The target is a FaeA-like family protein from Yersinia intermedia.

Target sequence: MQKEAVKTARSERQVTQVYGVLSTLCAQRYGPDGEIPPQSAWPKTRDIADLCDISIYLSRQVLLTLVARCKVQVTPHSINNSLRWFIIENKGTVVQGE

Starting nanobody, numbered sequentially along the chain: QVQLQESGGGLVQAGGSLRLSCAASGSIDDIILRGWYRQAPGKEREFVAGIFRSGGTLYADSVKGRFTISRDNDTVYLQMNSLKPEDTAVYYCAARLFEGEGSLDFKTYWGQGTQVTVSS

Predicted starting complex, target first:
């Protein structure tokens, strides 16, 4: 029980860290009218891992957690050897590219 | 709560240099990103440079190689070299943090802005 509570707390810090980095990277990539860029321009798993100073494996796990929470979307296949990630906005705008 | 105090703006000739400073106080341990944005007349505020809690840095393409962001304790610096008239803008210090434990909503704190003017 104590181990599970500690893991949950550490997980949440990692989730907020990854989401914060990804949000920052995404903000630089919107077009002039707020359109989402082509998937080939979306951040890579390594981009998030490097800026968070964590392993690529952990970055992927946390990003998938964020996908399960409907906060992040992911490409169905790798593009140039990496899955690509982009935030999902909660402004009532439907995310294009599904 | 975070308070940001900027300094270092001014008028400089093209090719010159300026160093901006931004001192932060308050709940600085929760800051995920500290950085600089700029806004020229008639344009939207744009990202210039940032430093993450991890120490990782990020630059806009337009300033890579000319600007350097660094951190020393509670102060973030932007060294701006080889300045061009296109760099003329109000420069804003920014700090981003989440609004609470478990929240994924950001709050961004802004400085008052400091004018940078680069003459031909």
């Amino acid at each position: 029980m104590q181990k599970e509570a500690v893991k949950t707390a550490r997980s949440e810090r990692q989730v907020t860290q990854v989401y914060g980095v990804l949000s920052t990277l995404c903000a630089q990539r919107y077009g002039p009218d707020g359109e989402i860029p082509p998937q080939s321009a979306w951040p890579k798993t390594r981009d998030i891992a490097d800026l968070c100073d964590i392993s690529i494996y952990l970055s992927r796990q946390v990003l998938l957690t964020l996908v399960a929470r409907c906060k992040v979307q992911v490409t169905p296949h790798s593009i140039n050897n990496s899955l690509r990630w982009f935030i999902i906005e909660n402004k009532g705008t439907v995310v294009q590219g599904e | 709560q975070v308070q940001l105090q900027e300094s270092g703006g001014g008028l400089v000739q093209a090719g010159g240099s300026l160093r901006l400073s931004c001192a932060a106080s308050g709940s600085i341990d929760d800051i995920i990103l500290r950085g600089w944005y700029r806004q020229a007349p008639g344009k939207e505020r744009e990202f210039v440079a940032g430093i993450f809690r991890s120490g990782g840095t990020l630059y806009a393409d337009s300033v890579k190689g000319r600007f350097t962001i660094s951190r020393d304790n509670d102060t973030v610096y932007l060294q701006m070299n080889s300045l061009k008239p296109e760099d003329t803008a109000v420069y804003y210090c920014a700090a981003r943090l989440f609004e609470g434990e478990g929240s994924l909503d950001f709050k961004t704190y802004w400085g008052q802005g400091t004018q940078v003017t680069v003459s031909s």

Every structure and binding outcome here is a computational prediction, and none comes from an assay.

The first step makes the replacement p.Leu104Trp in the binder's CDR3, where leucine rests against target Thr16, Tyr19 and Lys71. How does it affect the bound state?

Result: The bound state is predicted to be destabilised, so the starting design remains the baseline. Tryptophan keeps those partners and adds target Val15, Leu66 and Arg69. The extra contacts do not explain the loss, though the large ring may be awkward to fit.

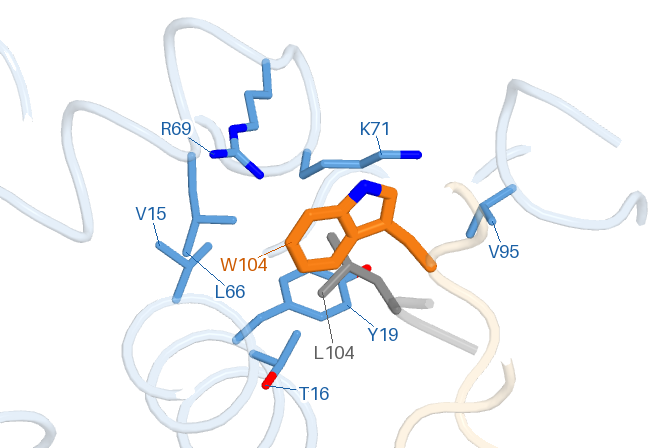
Close-up of p.Leu104Trp near target Thr16, Tyr19 and Lys71, with the old side chain gray, the new one orange and target residues blue. The close-ups each come from a single predicted structure, whose polar contacts are dashed; some don't hold up in repeat predictions, and the text doesn't count them.

The next step combines p.Ile32Phe and p.Leu33Tyr in CDR1 with p.Arg96Asp in CDR3. Ile32 has no steady partner, Leu33 lies against target Thr24, and Arg96 only grazes that threonine. Does the variant strengthen or weaken binding?

Result: It is predicted to strengthen binding and becomes the baseline. Phe32 covers target Gly20, Tyr33 keeps Thr24, and Asp96 makes no lasting contact. The pose shifts: binder Leu58 gains target Leu51, while binder Phe98 and Phe106 lose Tyr19 and Gly20, respectively. Glycine leaves room on a helix for a flat ring, which may favor Phe32, but the three replacements share the credit.

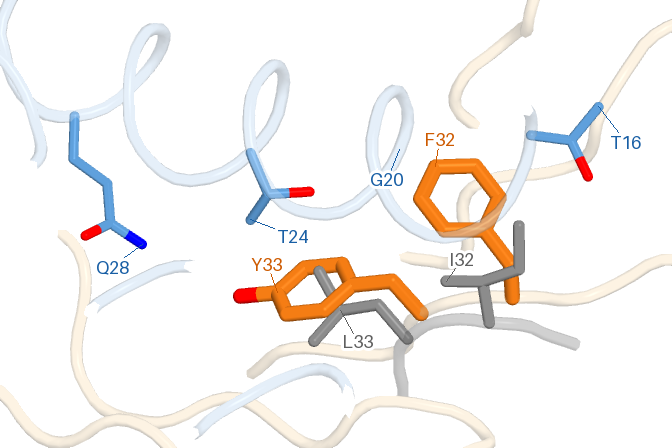
Binder p.Leu33Tyr and p.Ile32Phe beside target Gly20 and Thr24.

In CDR3, Phe98 meets target Thr16, Leu104 meets Thr16, Tyr19 and Lys71, and Lys107 brushes Val95. Is a variant with p.Phe98Tyr, p.Leu104Met and p.Lys107Arg a downgrade from the baseline?

Result: Yes, a large predicted downgrade. Tyr98 adds a hydrogen bond to the backbone of target Thr16, Met104 trades Thr16 and Lys71 for Val15 and Leu66, and Arg107 finds no steady partner. The loop may sit less well, though no single replacement can be blamed.

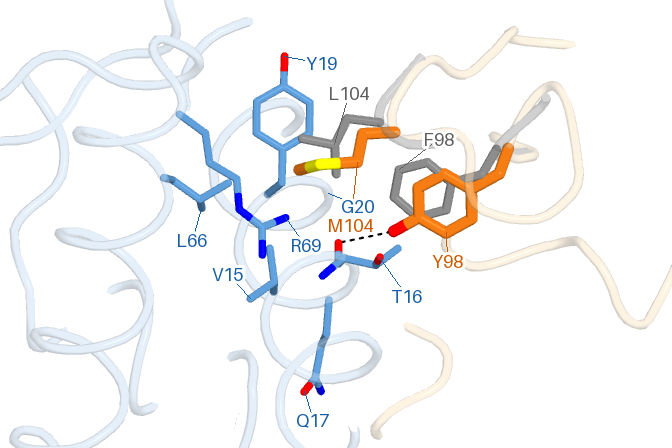
Binder p.Leu104Met and p.Phe98Tyr near target Val15, Thr16, Tyr19 and Leu66.

Phe52, in CDR2, nestles against target Val21, Thr24 and Leu51. What does p.Phe52Tyr do to the bound state?

Result: The model strongly destabilises it and offers no reliable pose. The only addition is a hydroxyl, so this largely nonpolar patch probably accommodates a plain ring more easily than one with a polar tip.

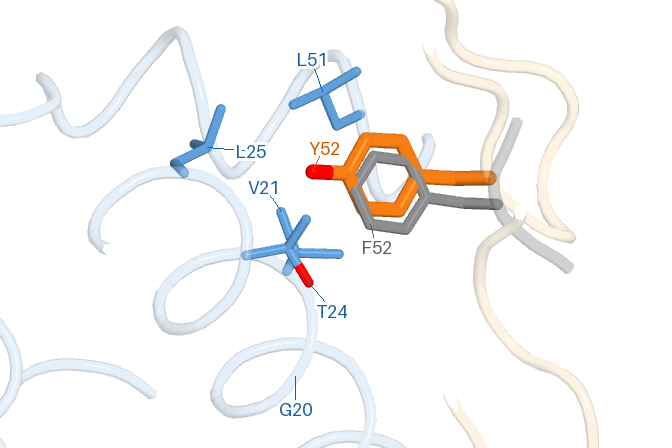
Binder p.Phe52Tyr among target Val21, Thr24 and Leu51.

This step pairs p.Thr57Val in CDR2 with p.Asp105Glu in CDR3. Thr57 skims target Leu51, and Asp105 has no consistent contact. Is binding expected to tighten or loosen?

Result: It is expected to tighten, and both replacements enter the baseline. Val57 still only skims target Leu51, while Glu105 just reaches Lys71. A longer acidic side chain near a lysine could help, but such faint contacts do little to explain the gain or apportion it.

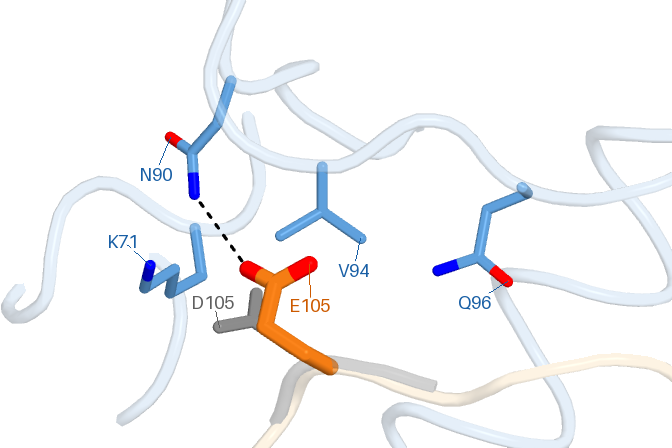
Binder p.Asp105Glu near target Lys71 and Asn90.

Binder Phe32 lies over target Gly20. Should p.Phe32Arg count as a step down?

Result: Yes, a steep one in predicted binding, with no dependable pose. A flexible, charged side chain is probably a poor substitute for a ring covering this exposed stretch of helix.

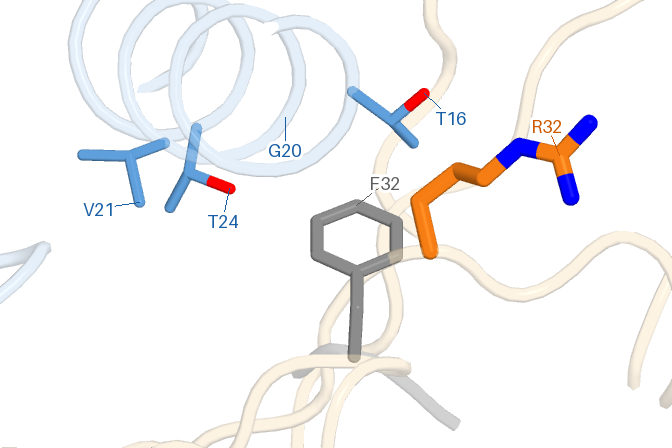
Binder p.Phe32Arg near target Gly20 and Thr24.

Ser54, in CDR2, hydrogen-bonds to the backbone of target Leu51 and sits against Cys52. How does the bound state respond to p.Ser54Arg?

Result: It is heavily destabilised in the prediction. The hydrogen bond disappears, and arginine makes only glancing contact with target Gln17, Leu51, Cys52 and Asp53. Serine's short reach seems suited to a close approach to the backbone.

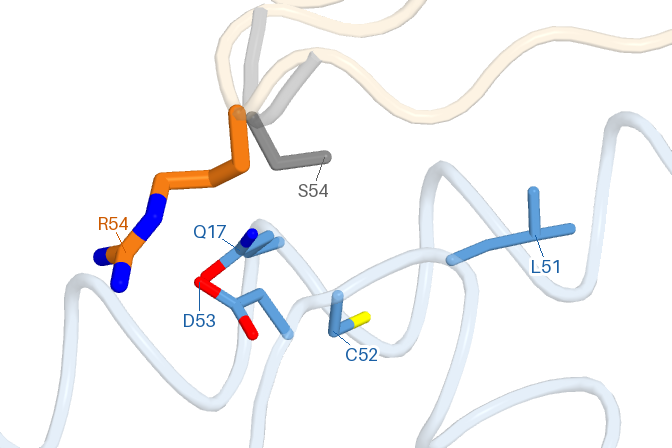
Binder p.Ser54Arg beside target Gln17, Leu51, Cys52 and Asp53.

Next come p.Phe52Ile, p.Glu99Arg and p.Ser103Asn. Phe52 contacts target Val21, Thr24 and Leu51, while in CDR3 Glu99 has no regular partner and Ser103 grazes Thr16. Do they strengthen or weaken binding?

Result: Predicted binding is much weaker, and the pose is uncertain. Isoleucine may not fill the space the ring occupied, although the charge reversal at binder position 99 or the new asparagine could also contribute.

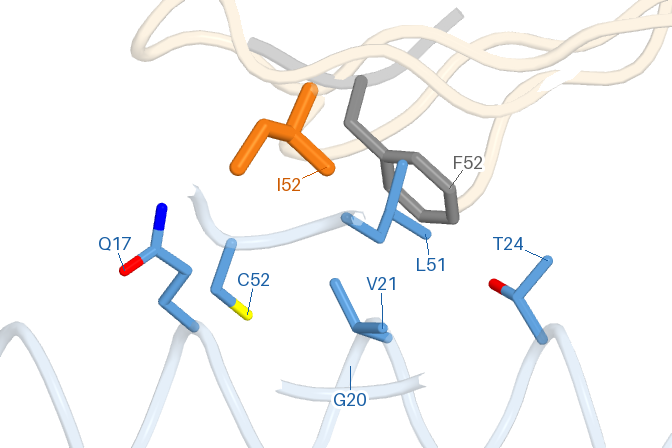
Binder p.Phe52Ile near target Val21, Thr24 and Leu51.

Gly56, in CDR2, makes only slight contact with target Leu51. Is p.Gly56Val a downgrade?

Result: Yes, a severe one by prediction, and no convincing pose emerges. Glycine permits tight turns and takes up almost no room, so a branched side chain may distort the loop or crowd the target.

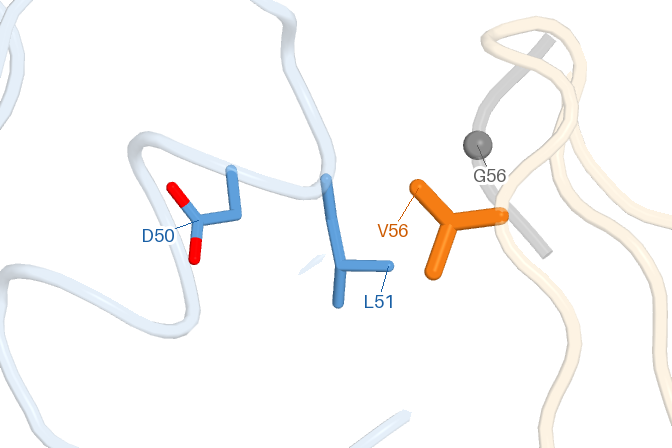
Binder p.Gly56Val beside target Asp50 and Leu51.

This step joins p.Tyr33Phe to p.Ser54Arg. Tyr33 leans on target Thr24, and Ser54 contacts Cys52 and bonds to the Leu51 backbone. What happens to the bound state?

Result: It is predicted to be destabilised, though less than with p.Ser54Arg alone. Phe33 retains target Thr24, and Arg54 now forms a salt bridge with Asp53. That charge pair may partly offset the loss of serine's contacts, but the baseline stays ahead.

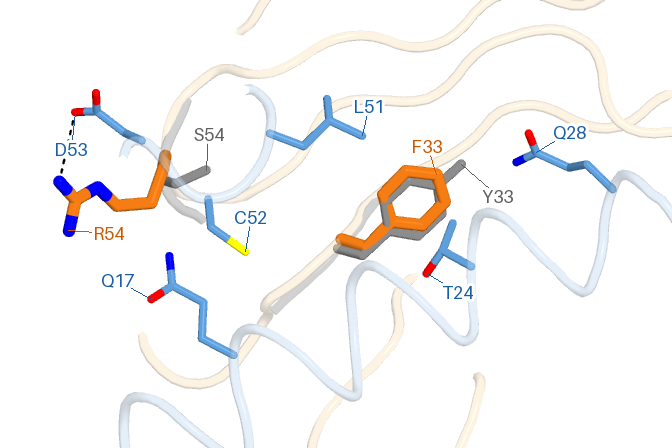
Binder p.Ser54Arg and p.Tyr33Phe with target Thr24, Leu51, Cys52 and Asp53.

Binder Phe98 presses against target Thr16, which binder Ser103 touches lightly. Do p.Phe98Ile and p.Ser103Tyr make binding stronger or weaker?

Result: Far weaker, the model predicts. Ile98 keeps target Thr16, Tyr103 has no stable contact, and binder Leu104 picks up Val15 and Leu66. Those two partners also appeared in the earlier losses involving position 104, so they may signal a less favorable seating of CDR3.

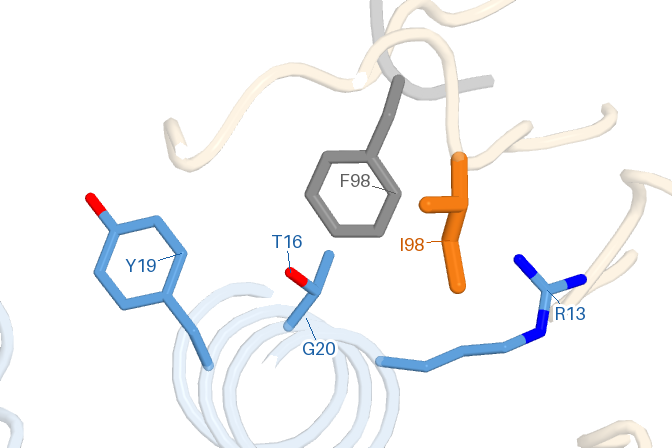
Binder p.Phe98Ile near target Thr16 and Tyr19.

Binder Ser54 engages target Leu51 and Cys52, and binder Phe98 engages Thr16. Does combining p.Ser54Asn with p.Phe98Gly fall short of the baseline?

Result: Yes, by a wide predicted margin, with no trustworthy pose. Asparagine may be too long to reproduce serine's hydrogen bond, and glycine removes a ring while loosening CDR3. Either could be responsible.

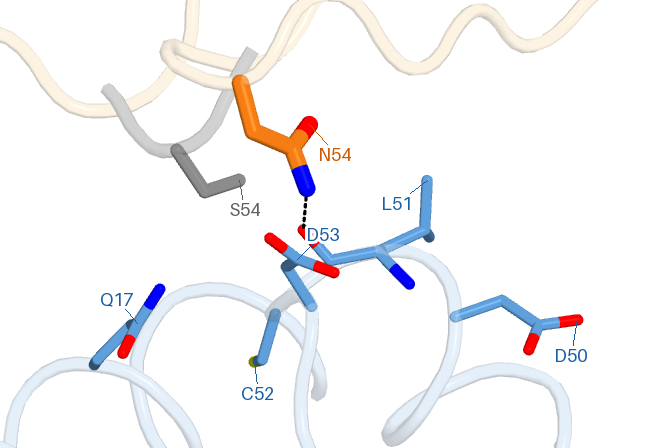
Binder p.Ser54Asn near target Leu51 and Cys52.

The replacements here are p.Leu58Arg, p.Ser103Ala and p.Lys107Ile. Leu58, in CDR2, sits against target Leu25 and Leu51, Ser103 brushes Thr16, and Lys107 now has no steady partner. How does the bound state fare?

Result: It is greatly destabilised in the model, which cannot place the binder with confidence. Putting a charge against two target leucines is the likeliest cause, although it is not tested alone.

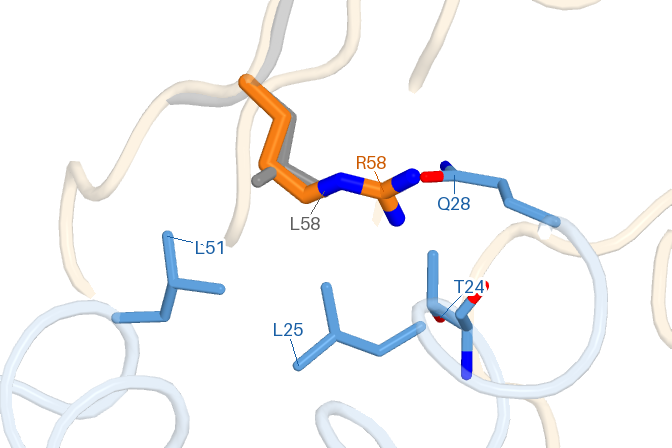
Binder p.Leu58Arg near target Leu25 and Leu51, with the variant laid onto the baseline's pose.

Binder Gly56, at the fringe of target Leu51, now receives p.Gly56Glu. Does binding gain or lose strength?

Result: It is predicted to lose a great deal, and again no clear pose forms. With both valine and glutamate faring badly, the position probably depends on glycine's small size or backbone freedom.

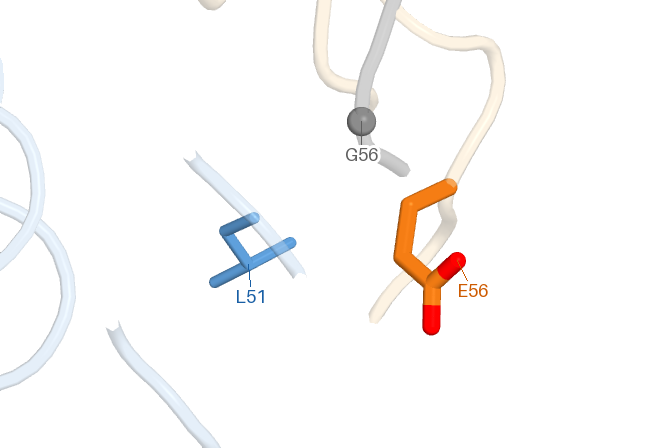
Binder p.Gly56Glu beside target Leu51.

This step combines p.Phe32Asn, the reversion p.Val57Thr, and p.Phe106Glu in CDR3. Phe32 covers target Gly20, Val57 skims Leu51, and Phe106 rests on Ser23. Is the variant a downgrade?

Result: Yes, a major predicted downgrade, without a reliable pose. Exchanging two rings for polar side chains plausibly strips away nonpolar cover from the target helix. This agrees with p.Phe32Arg, but the three effects cannot be separated.

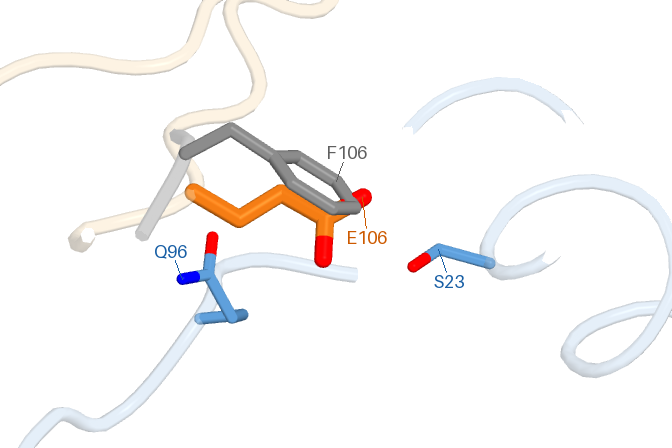
Binder p.Phe106Glu near target Ser23 and Gln96, with the variant superimposed on the baseline's pose.

Binder Phe106, still against target Ser23, is next changed by p.Phe106Ile. What is the impact on the bound state?

Result: The bound state is predicted to be stabilised, and the variant becomes the baseline. Ile106 lies against target Tyr19 instead of Ser23. A compact, branched hydrocarbon probably suits that aromatic ring better than phenylalanine suited the small, polar serine.

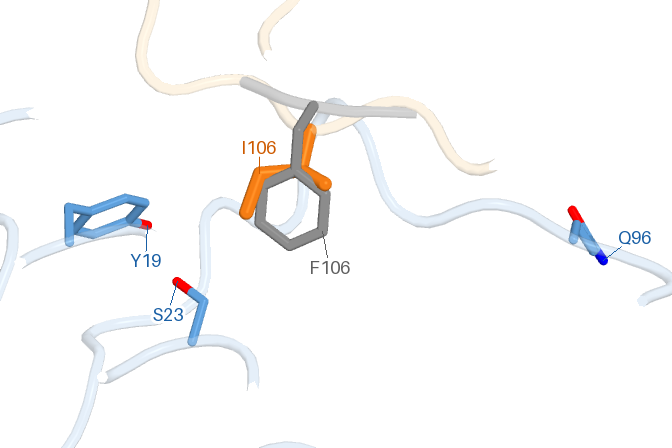
Binder p.Phe106Ile with target Tyr19 and Ser23.

Binder Phe52 contacts target Val21, Thr24 and Leu51, and binder Leu104 contacts Thr16, Tyr19 and Lys71. Do p.Phe52Tyr and p.Leu104Phe together strengthen or weaken binding?

Result: They are predicted to weaken it sharply. Tyr52 keeps its neighbours and hydrogen-bonds to target Thr24, while Phe104 adds Val15 and Leu66. However, binder Leu58 loses both Leu25 and Leu51. Accommodating the hydroxyl may cost that nonpolar contact, though the ring at position 104 could share the blame.

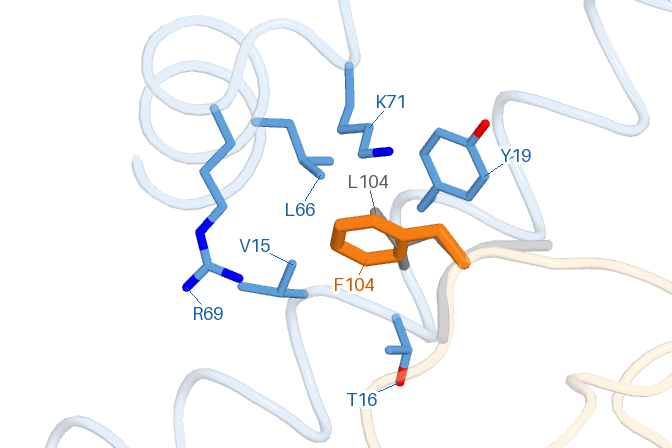
Binder p.Leu104Phe near target Val15, Thr16, Tyr19, Leu66 and Lys71.

The best design overall carries p.Ile32Phe, p.Leu33Tyr, p.Thr57Val, p.Arg96Asp, p.Asp105Glu and p.Phe106Ile. It is predicted to bind far better than the starting nanobody, with a confidently modelled interface.

Final sequence: QVQLQESGGGLVQAGGSLRLSCAASGSIDDIFYRGWYRQAPGKEREFVAGIFRSGGVLYADSVKGRFTISRDNDTVYLQMNSLKPEDTAVYYCAADLFEGEGSLEIKTYWGQGTQVTVSS

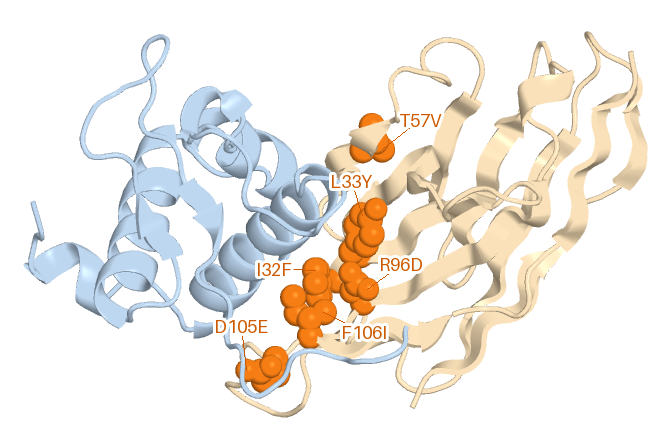
The final complex, with the target pale blue, the binder pale orange and side chains that differ from the start shown as orange spheres.

For this target, the predictions favor a mostly nonpolar surface laid along the helix running through Thr16 to Gln28, and onto nearby Leu51. In the binder, Phe32 covers target Gly20, Tyr33 meets Thr24, and framework Phe47 meets Gln28. CDR2 does best with a plain phenylalanine at 52 against target Val21, Thr24 and Leu51, and a leucine at 58 against Leu25 and Leu51. It also favors small residues between them: serine at 54 to bond with the target's Leu51 backbone, and glycine at 56.

In CDR3, the predictions favor gathering Phe98, Leu104 and Ile106 around target Tyr19, with a ring at 98 and medium-sized aliphatic side chains at the other two. Binder Glu105 adds a hydrogen bond to target Asn90 in the final model, though its benefit is never isolated.

The models argue against charge at binder position 32 and probably 58, a hydroxyl on the ring at 52, longer side chains at 54 or 56, and bulky rings at 104. Extra contacts are a poor guide by themselves, since variants that add a hydrogen bond, a salt bridge or a reach toward target Val15 and Leu66 can still be predicted to bind more weakly.